Substitutions in a nanobody designed against an Acinetobacter CDI immunity protein

Target, a CDI immunity protein domain-containing protein from Acinetobacter: MMQYMIEWLRNNRNDILQKYPEADPELSFFMDYFVTCTGGYTFIDILKNAIRSEGYSLQETSTYLLMNSVVDEGHVVDSAEFYFYDELDGKVPFEVFASVLELIALAYAEYNPEDNGQIIDLIPRLKRVFGI

Starting binder, a 121-residue nanobody (VHH): QVQLVESGGGSVQAGGSLRLSCAASGVTNPIFHEGWFRQAPGKQREFVAAIKLFRDKTYYADSVKGRFTITRDNAKNTMYLQMDSLKPEDTAVYYCNANGFDDNEEPQRYWGQGTQVTVSS

Folding the sequences together gives this model.
Amino acid sequence: MMQYMIEWLRNNRNDILQKYPEADPELSFFMDYFVTCTGGYTFIDILKNAIRSEGYSLQETSTYLLMNSVVDEGHVVDSAEFYFYDELDGKVPFEVFASVLELIALAYAEYNPEDNGQIIDLIPRLKRVFGI
Amino acid sequence: QVQLVESGGGSVQAGGSLRLSCAASGVTNPIFHEGWFRQAPGKQREFVAAIKLFRDKTYYADSVKGRFTITRDNAKNTMYLQMDSLKPEDTAVYYCNANGFDDNEEPQRYWGQGTQVTVSS
């Protein structure tokens, strides 16, 4: 299943960036997620976190922050902020983040039929939270 | 099965330079990113530098920016770390790392055995 998502990301990267040029850090994060395969959040948990506007951190490599992520005093998260080994990789406007996450989620649901029902139910909630 | 072999470590005076190499062998499926980490005695392993092959982009820890340069020779499957303006606090065992597919097309994280870098005052 992870292999199909890695191939999907590689094959669709250019088309997604044509429409959402800011999304490259997000695509890179999800490549890291599907390549790493170590424990932590399921993809369903990632969607639930995004609905709460909370980010996610891959162990030892990649992190993103959303509006409700816990950050240092005075740090305002007004775009999705992506980090690779503590270095800012880029910022993605929240509506672009959510639009691209929807594309990834629909692809994931296609390749993981046992999760399809949950993902389809979560997508309208994601879109409502981010105004898309 | 991917194997990583570091070389180029050694002893140098402060202000000097070293170049580390990390040769990857047994690569049958793609590698997506590679990097260097270091561990000094009594300290936790820390990130030094990385290259994402998916984006062709390099990343550096703040402590080494402007002094260290990561590069890759794709034909040789070999990654390099050029370390300039070395300081005693750069003394550590340096490990290379790669993330990619194994022979069964499963995602894996690979580590080398480490190479010692010692910087004298």

The target site includes a helical surface, where nonpolar Ile6, Met31 and Val35 lie among Arg10, Arg13, Ser28, Asp32 and Thr36. It extends to a strand and loop region bearing aromatic Phe84 and Tyr85 and acidic Glu60, Glu87 and Asp89. All structures and binding effects described here are computed predictions, not measurements.

Numbering is sequential along each chain and follows no antibody scheme. Substitutions are always in the binder. Each variant is made from, and compared with, the incumbent, the best design up to that point.

Variant 1 combines p.Phe32Leu in CDR1 with p.Lys52Ile and p.Tyr59Pro in CDR2, and is predicted to hurt binding. In the starting binder, Phe32 rests against target Ile6, Arg10, Met31 and Val35, Lys52 forms salt bridges with target Asp32 and Asp89, and Tyr59 lies against target Phe84, Glu87 and Asp89. The variant cannot be placed reliably on the target. Losing the aromatic rings and the charge could explain this, but the effects are inseparable. The starting design remains the incumbent.

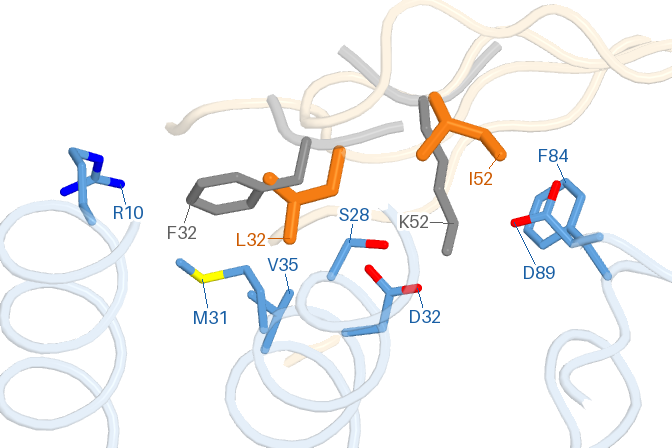
Binder p.Lys52Ile and p.Phe32Leu near target Arg10, Met31, Asp32, Val35 and Asp89, with old side chains gray, new ones orange and target residues blue. Each close-up shows one of several predicted models, with close polar atoms joined by dashes; the text goes by what most predictions agree on, which may be fewer bonds.

Variant 2 carries p.Phe32Tyr and, in CDR3, p.Asn104Ser, and their predicted effect is to strengthen binding. Tyr32 lies against target Val35 and Thr36, having left Ile6, Arg10 and Met31. Its hydroxyl may suit this more polar position. Binder Phe101 also reaches target Val35, while binder Lys52 loses its salt bridge to target Asp89. Position 104 makes no persistent contact in either form, so the tyrosine is the likelier contributor, though it is not isolated. Both substitutions are carried forward.

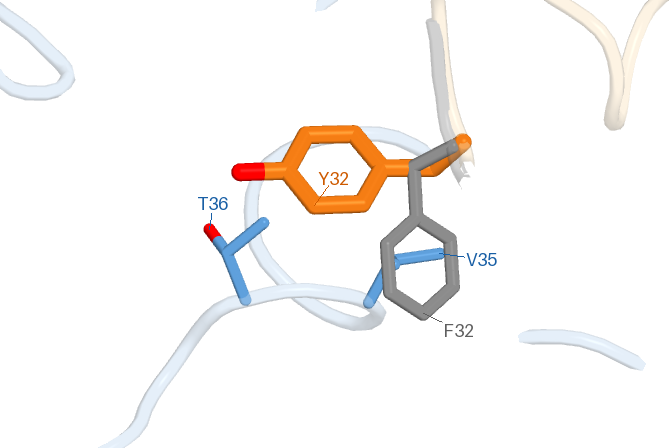
Binder p.Phe32Tyr beside target Val35 and Thr36, with the old binder superimposed on the new pose.

With p.Phe54Arg in CDR2 and p.Arg109Asn in CDR3 (variant 3), the modelled hold on the target loosens greatly. Binder Phe54 had touched target Val35, and binder Arg109 had paired with target Glu60. No dependable pose emerges. A charge introduced beside nonpolar surface and a lost salt bridge are both plausible causes, and neither substitution is kept.

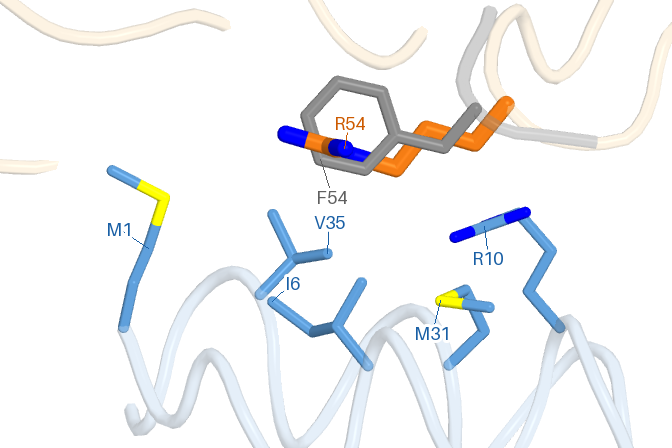
Binder p.Phe54Arg with target Met1, Ile6, Arg10, Met31 and Val35.

Variant 4, p.His33Arg in CDR1, is computed to be weaker than the incumbent. Arginine preserves the histidine's contact with target Phe84 and adds a salt bridge to target Asp32. However, the binder shifts, and its Tyr32 leaves target Thr36. The longer side chain may fit only at the expense of neighboring contacts, so His33 stays.

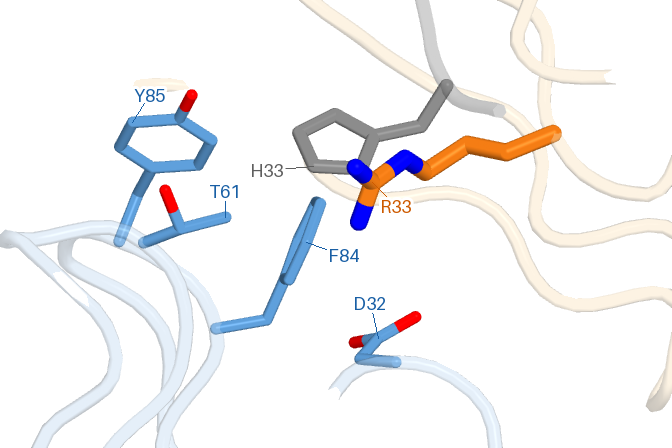
Binder p.His33Arg with target Asp32, Phe84 and Tyr85.

In variant 5, p.Phe54Trp with the CDR3 substitutions p.Phe101Glu and p.Pro107Ala appears detrimental to predicted binding. Trp54 contacts target Arg13, Leu27, Ser28 and Met31 instead of Val35. Glu101 also gives up the packing of Phe101 on target Val35, and position 107 is marginal in both forms. Binder Tyr32 gains a hydrogen bond to target Arg10 but leaves Thr36. Reduced aromatic coverage of target Val35 and Thr36 may be the cost, and the variant is set aside.

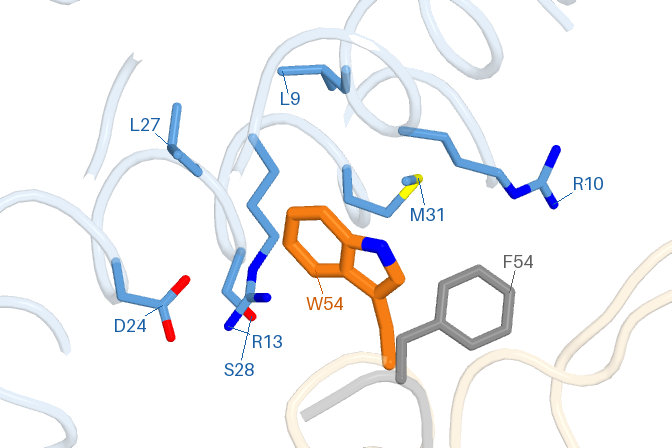
Binder p.Phe54Trp near target Arg13, Leu27, Ser28 and Met31, with the old binder superimposed on the new pose.

Variant 6, p.Arg55Asp in CDR2, is expected to help binding. Arg55 had a salt bridge to target Asp24 and packed against Ser28 and Met31, but it also lay near the like charge of target Arg13. The shorter aspartate simply hydrogen-bonds to target Ser28. Relief of repulsion, together with this bond, may outweigh the lost contacts. The variant becomes the incumbent, and its Phe54 now sits against target Met1, Ile6, Met31 and Val35.

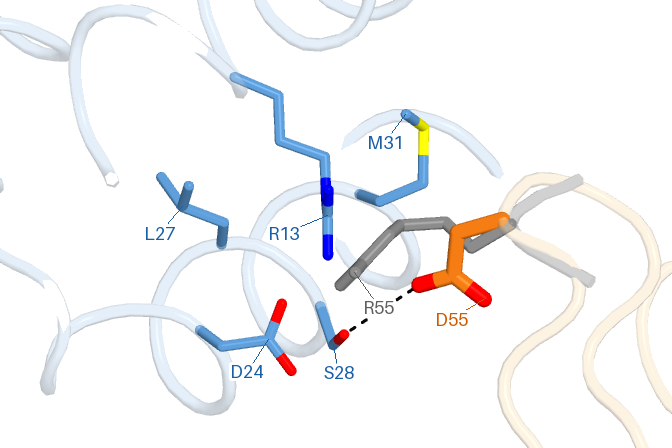
Binder p.Arg55Asp with target Arg13, Asp24, Ser28 and Met31.

Variant 7 pairs p.Phe54Asp with p.Arg109Gly, and the predicted effect is to weaken binding severely. The binder has no well-defined placement. Aspartate is a poor match for the nonpolar patch under Phe54, and glycine cannot preserve the salt bridge to target Glu60. Either could be responsible, and the incumbent stands.

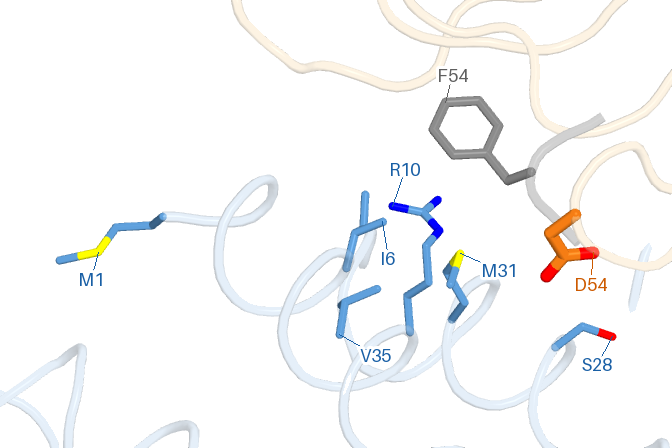
Binder p.Phe54Asp with target Met1, Ile6, Met31 and Val35.

With p.Phe54Glu alone (variant 8), the computed hold loosens sharply. Glutamate forms a salt bridge with target Arg10 but abandons Met1, Ile6, Met31 and Val35. The pose moves, and binder Tyr32 and Lys52 lose their packing on target Thr36 and Asp32, respectively. Here an ion pair seems a poor exchange for nonpolar burial, and Phe54 is retained.

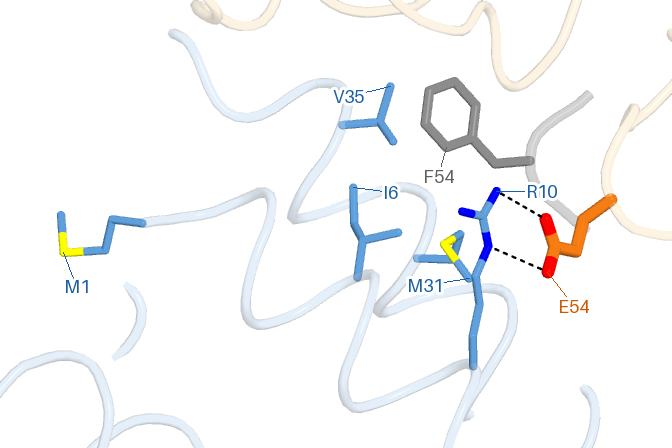
Binder p.Phe54Glu with target Ile6, Arg10, Met31 and Val35.

Variant 9, p.Phe54Trp with p.Asp55Asn, is predicted to be much weaker than the incumbent. Tryptophan lies against target Leu9, Arg10, Arg13, Leu27, Ser28 and Met31, away from Met1, Ile6 and Val35. Asn55 hydrogen-bonds to target Asp24 in place of Ser28. The pose changes, and binder Tyr32 again leaves target Thr36. Broad contact by the larger ring apparently does not make up for these rearrangements, and both substitutions are dropped.

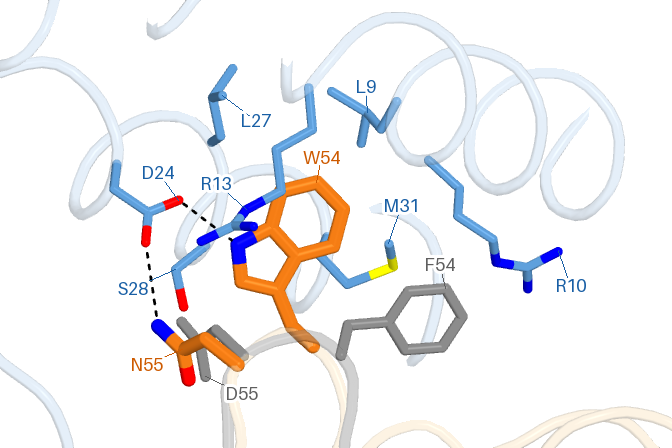
Binder p.Phe54Trp and p.Asp55Asn near target Arg10, Arg13, Asp24, Ser28 and Met31, with the old binder superimposed on the new pose.

In variant 10, p.Lys57Leu in CDR2 with p.Asn97Tyr and p.Glu106Asn in CDR3 appears beneficial to modelled binding. Asn97 only grazed target Tyr85, whereas Tyr97 packs against it and hydrogen-bonds to it, as binder Arg109 now also does. Leu57 gives up the lysine's salt bridges to target Asp24 and Asp89 and makes only light contact. Position 106 goes from marginal contact to none that persists. Closer engagement of target Tyr85 is the most evident explanation, although no substitution is isolated. All three enter the incumbent.

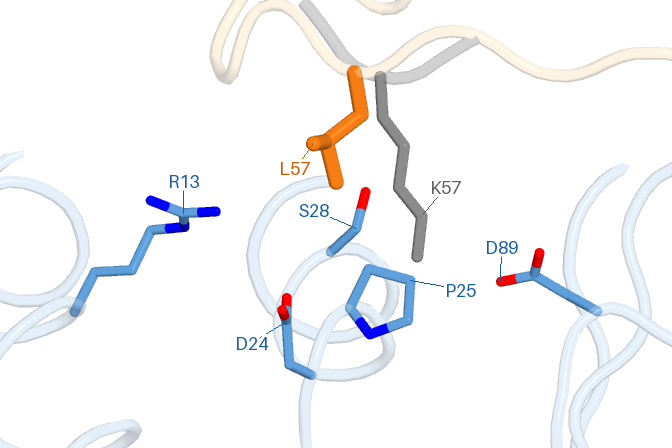
Binder p.Lys57Leu with target Arg13, Asp24, Pro25, Ser28 and Asp89.

Variant 11 combines p.Lys52Gly, p.Tyr59Lys and, in CDR3, p.Asn99Gly, and is predicted to hurt binding badly. The glycines remove the salt bridge from binder Lys52 to target Asp32 and the hydrogen bond from binder Asn99 to target Tyr85. Positions 52 and 59 both lose contact with target Ser28 and Phe84. Lys59 pairs with target Asp89, but the binder shifts and its Tyr32 leaves target Val35 and Thr36. The combined losses probably undermine the pose, and the incumbent is unchanged.

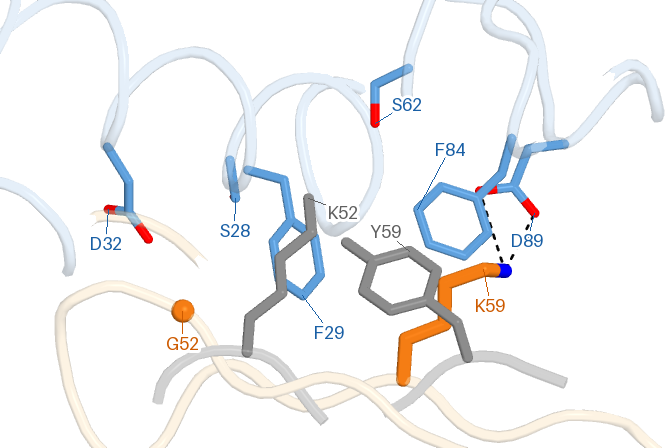
Binder p.Tyr59Lys and p.Lys52Gly with target Ser28, Phe29, Asp32, Phe84 and Asp89.

Variant 12 introduces p.Tyr97Trp, whose computed effect is to weaken binding. Tryptophan still packs against target Tyr85 but makes no hydrogen bond to it, and binder Phe101 loses target Val35. This suggests that the tyrosine's hydroxyl or smaller size matters beyond aromatic character. Tyr97 stays.

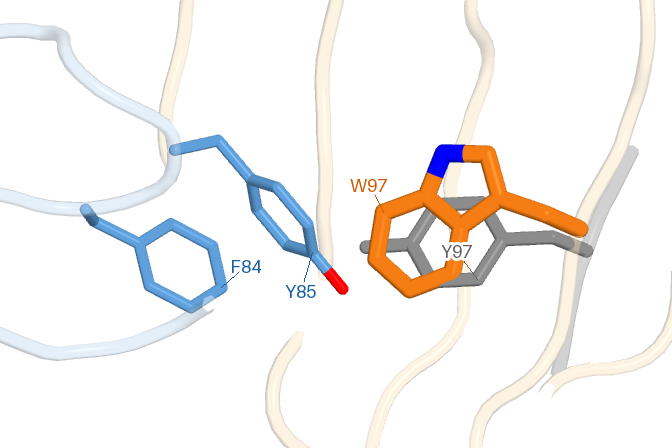
Binder p.Tyr97Trp beside target Phe84 and Tyr85.

With p.Phe54Ile and p.Asp55Asn (variant 13), the predicted hold loosens markedly. Isoleucine touches target Arg10 and Met31 but misses Met1, Ile6 and Val35, and the backbone hydrogen bond from position 54 to target Arg10 disappears. Asn55 has no lasting contact, and binder Tyr97 loses its hydrogen bond to target Tyr85. A branched side chain may cover the patch less well than a flat ring, though the asparagine could share the blame. Neither is adopted.

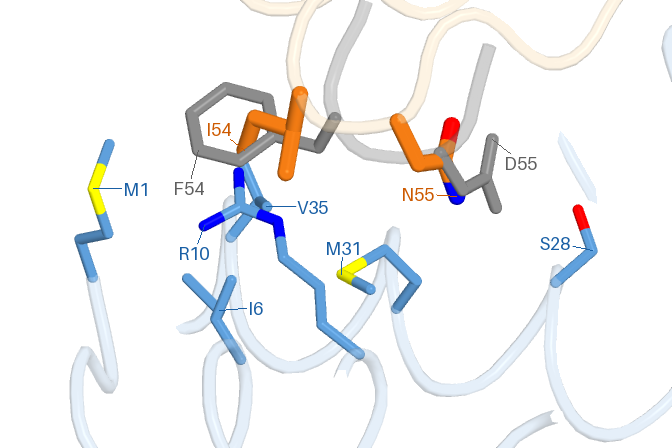
Binder p.Phe54Ile and p.Asp55Asn with target Ile6, Arg10, Ser28, Met31 and Val35.

Variant 14, p.Tyr32Ala, is computed to be far weaker than the incumbent. Without the ring that covered target Val35 and Thr36, no reliable pose is found. Because this is the only substitution, it points to Tyr32 as an anchor, and the tyrosine is kept.

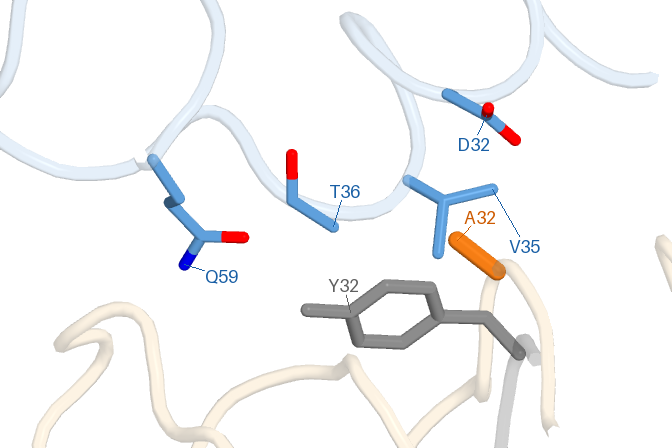
Binder p.Tyr32Ala with target Asp32, Val35 and Thr36.

In variant 15, p.Phe54Trp, p.Leu57Lys and p.Phe101Asp together appear highly detrimental to predicted binding. Lys57 restores a salt bridge to target Asp89, but Trp54 again settles away from target Met1, Ile6 and Val35. Asp101 merely brushes target Val35, whereas Phe101 covered Met1, Val35 and Thr36. Hydrogen bonds from binder His33 to target Asp32 and from binder Tyr59 to target Ser28 also vanish. Lost nonpolar packing plausibly outweighs the regained ion pair, and the variant is discarded.

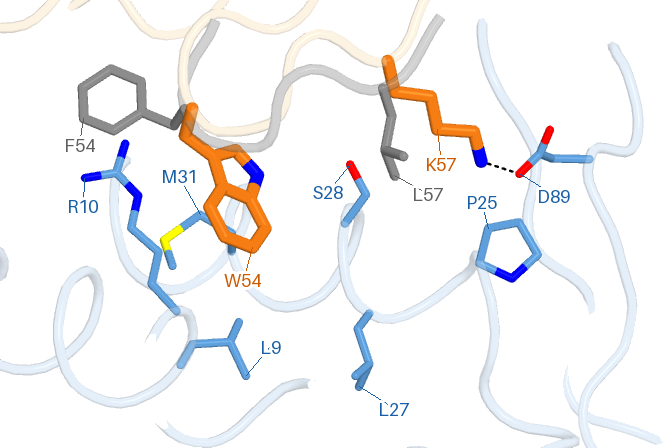
Binder p.Phe54Trp and p.Leu57Lys with target Leu9, Arg10, Pro25, Met31 and Asp89.

The best design overall is variant 10, which carries p.Phe32Tyr, p.Arg55Asp, p.Lys57Leu, p.Asn97Tyr, p.Asn104Ser and p.Glu106Asn. It is predicted to bind far better than the starting design, with a confidently modelled interface.

Final binder: QVQLVESGGGSVQAGGSLRLSCAASGVTNPIYHEGWFRQAPGKQREFVAAIKLFDDLTYYADSVKGRFTITRDNAKNTMYLQMDSLKPEDTAVYYCYANGFDDSENPQRYWGQGTQVTVSS

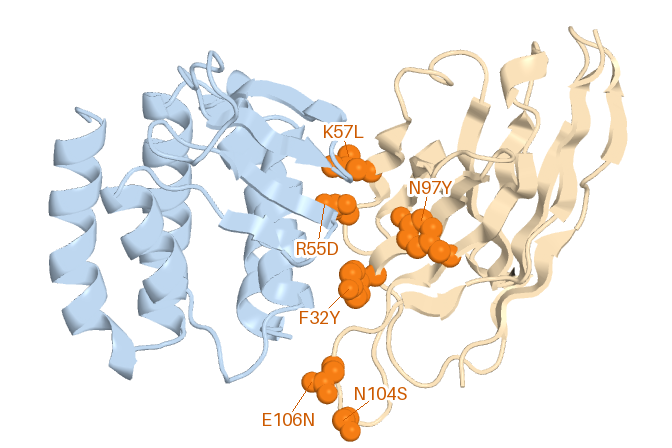
The final complex, with the target pale blue, the binder pale orange and side chains that differ from the start as orange spheres.

For this target, the predictions favor aromatic coverage of the patch formed by Met1, Ile6, Met31, Val35 and Thr36, supplied by binder Tyr32, Phe54 and Phe101. Every variant that replaces Phe54 fares worse, although only glutamate is tested alone. Target Tyr85 is best served by a ring that also hydrogen-bonds, as binder Tyr97 does, with Asn99 and Arg109 alongside. Binder His33, Lys52 and Tyr59 cover target Phe84 and make polar contacts with Ser28 or Asp32, while binder Arg109 pairs with target Glu60. At binder position 55, aspartate bonded to target Ser28 is preferred to arginine near target Arg13. The predictions disfavor charges on the nonpolar patch, alanine at binder position 32, bulkier residues at 33, 54 and 97, and salt bridges gained at the expense of existing packing.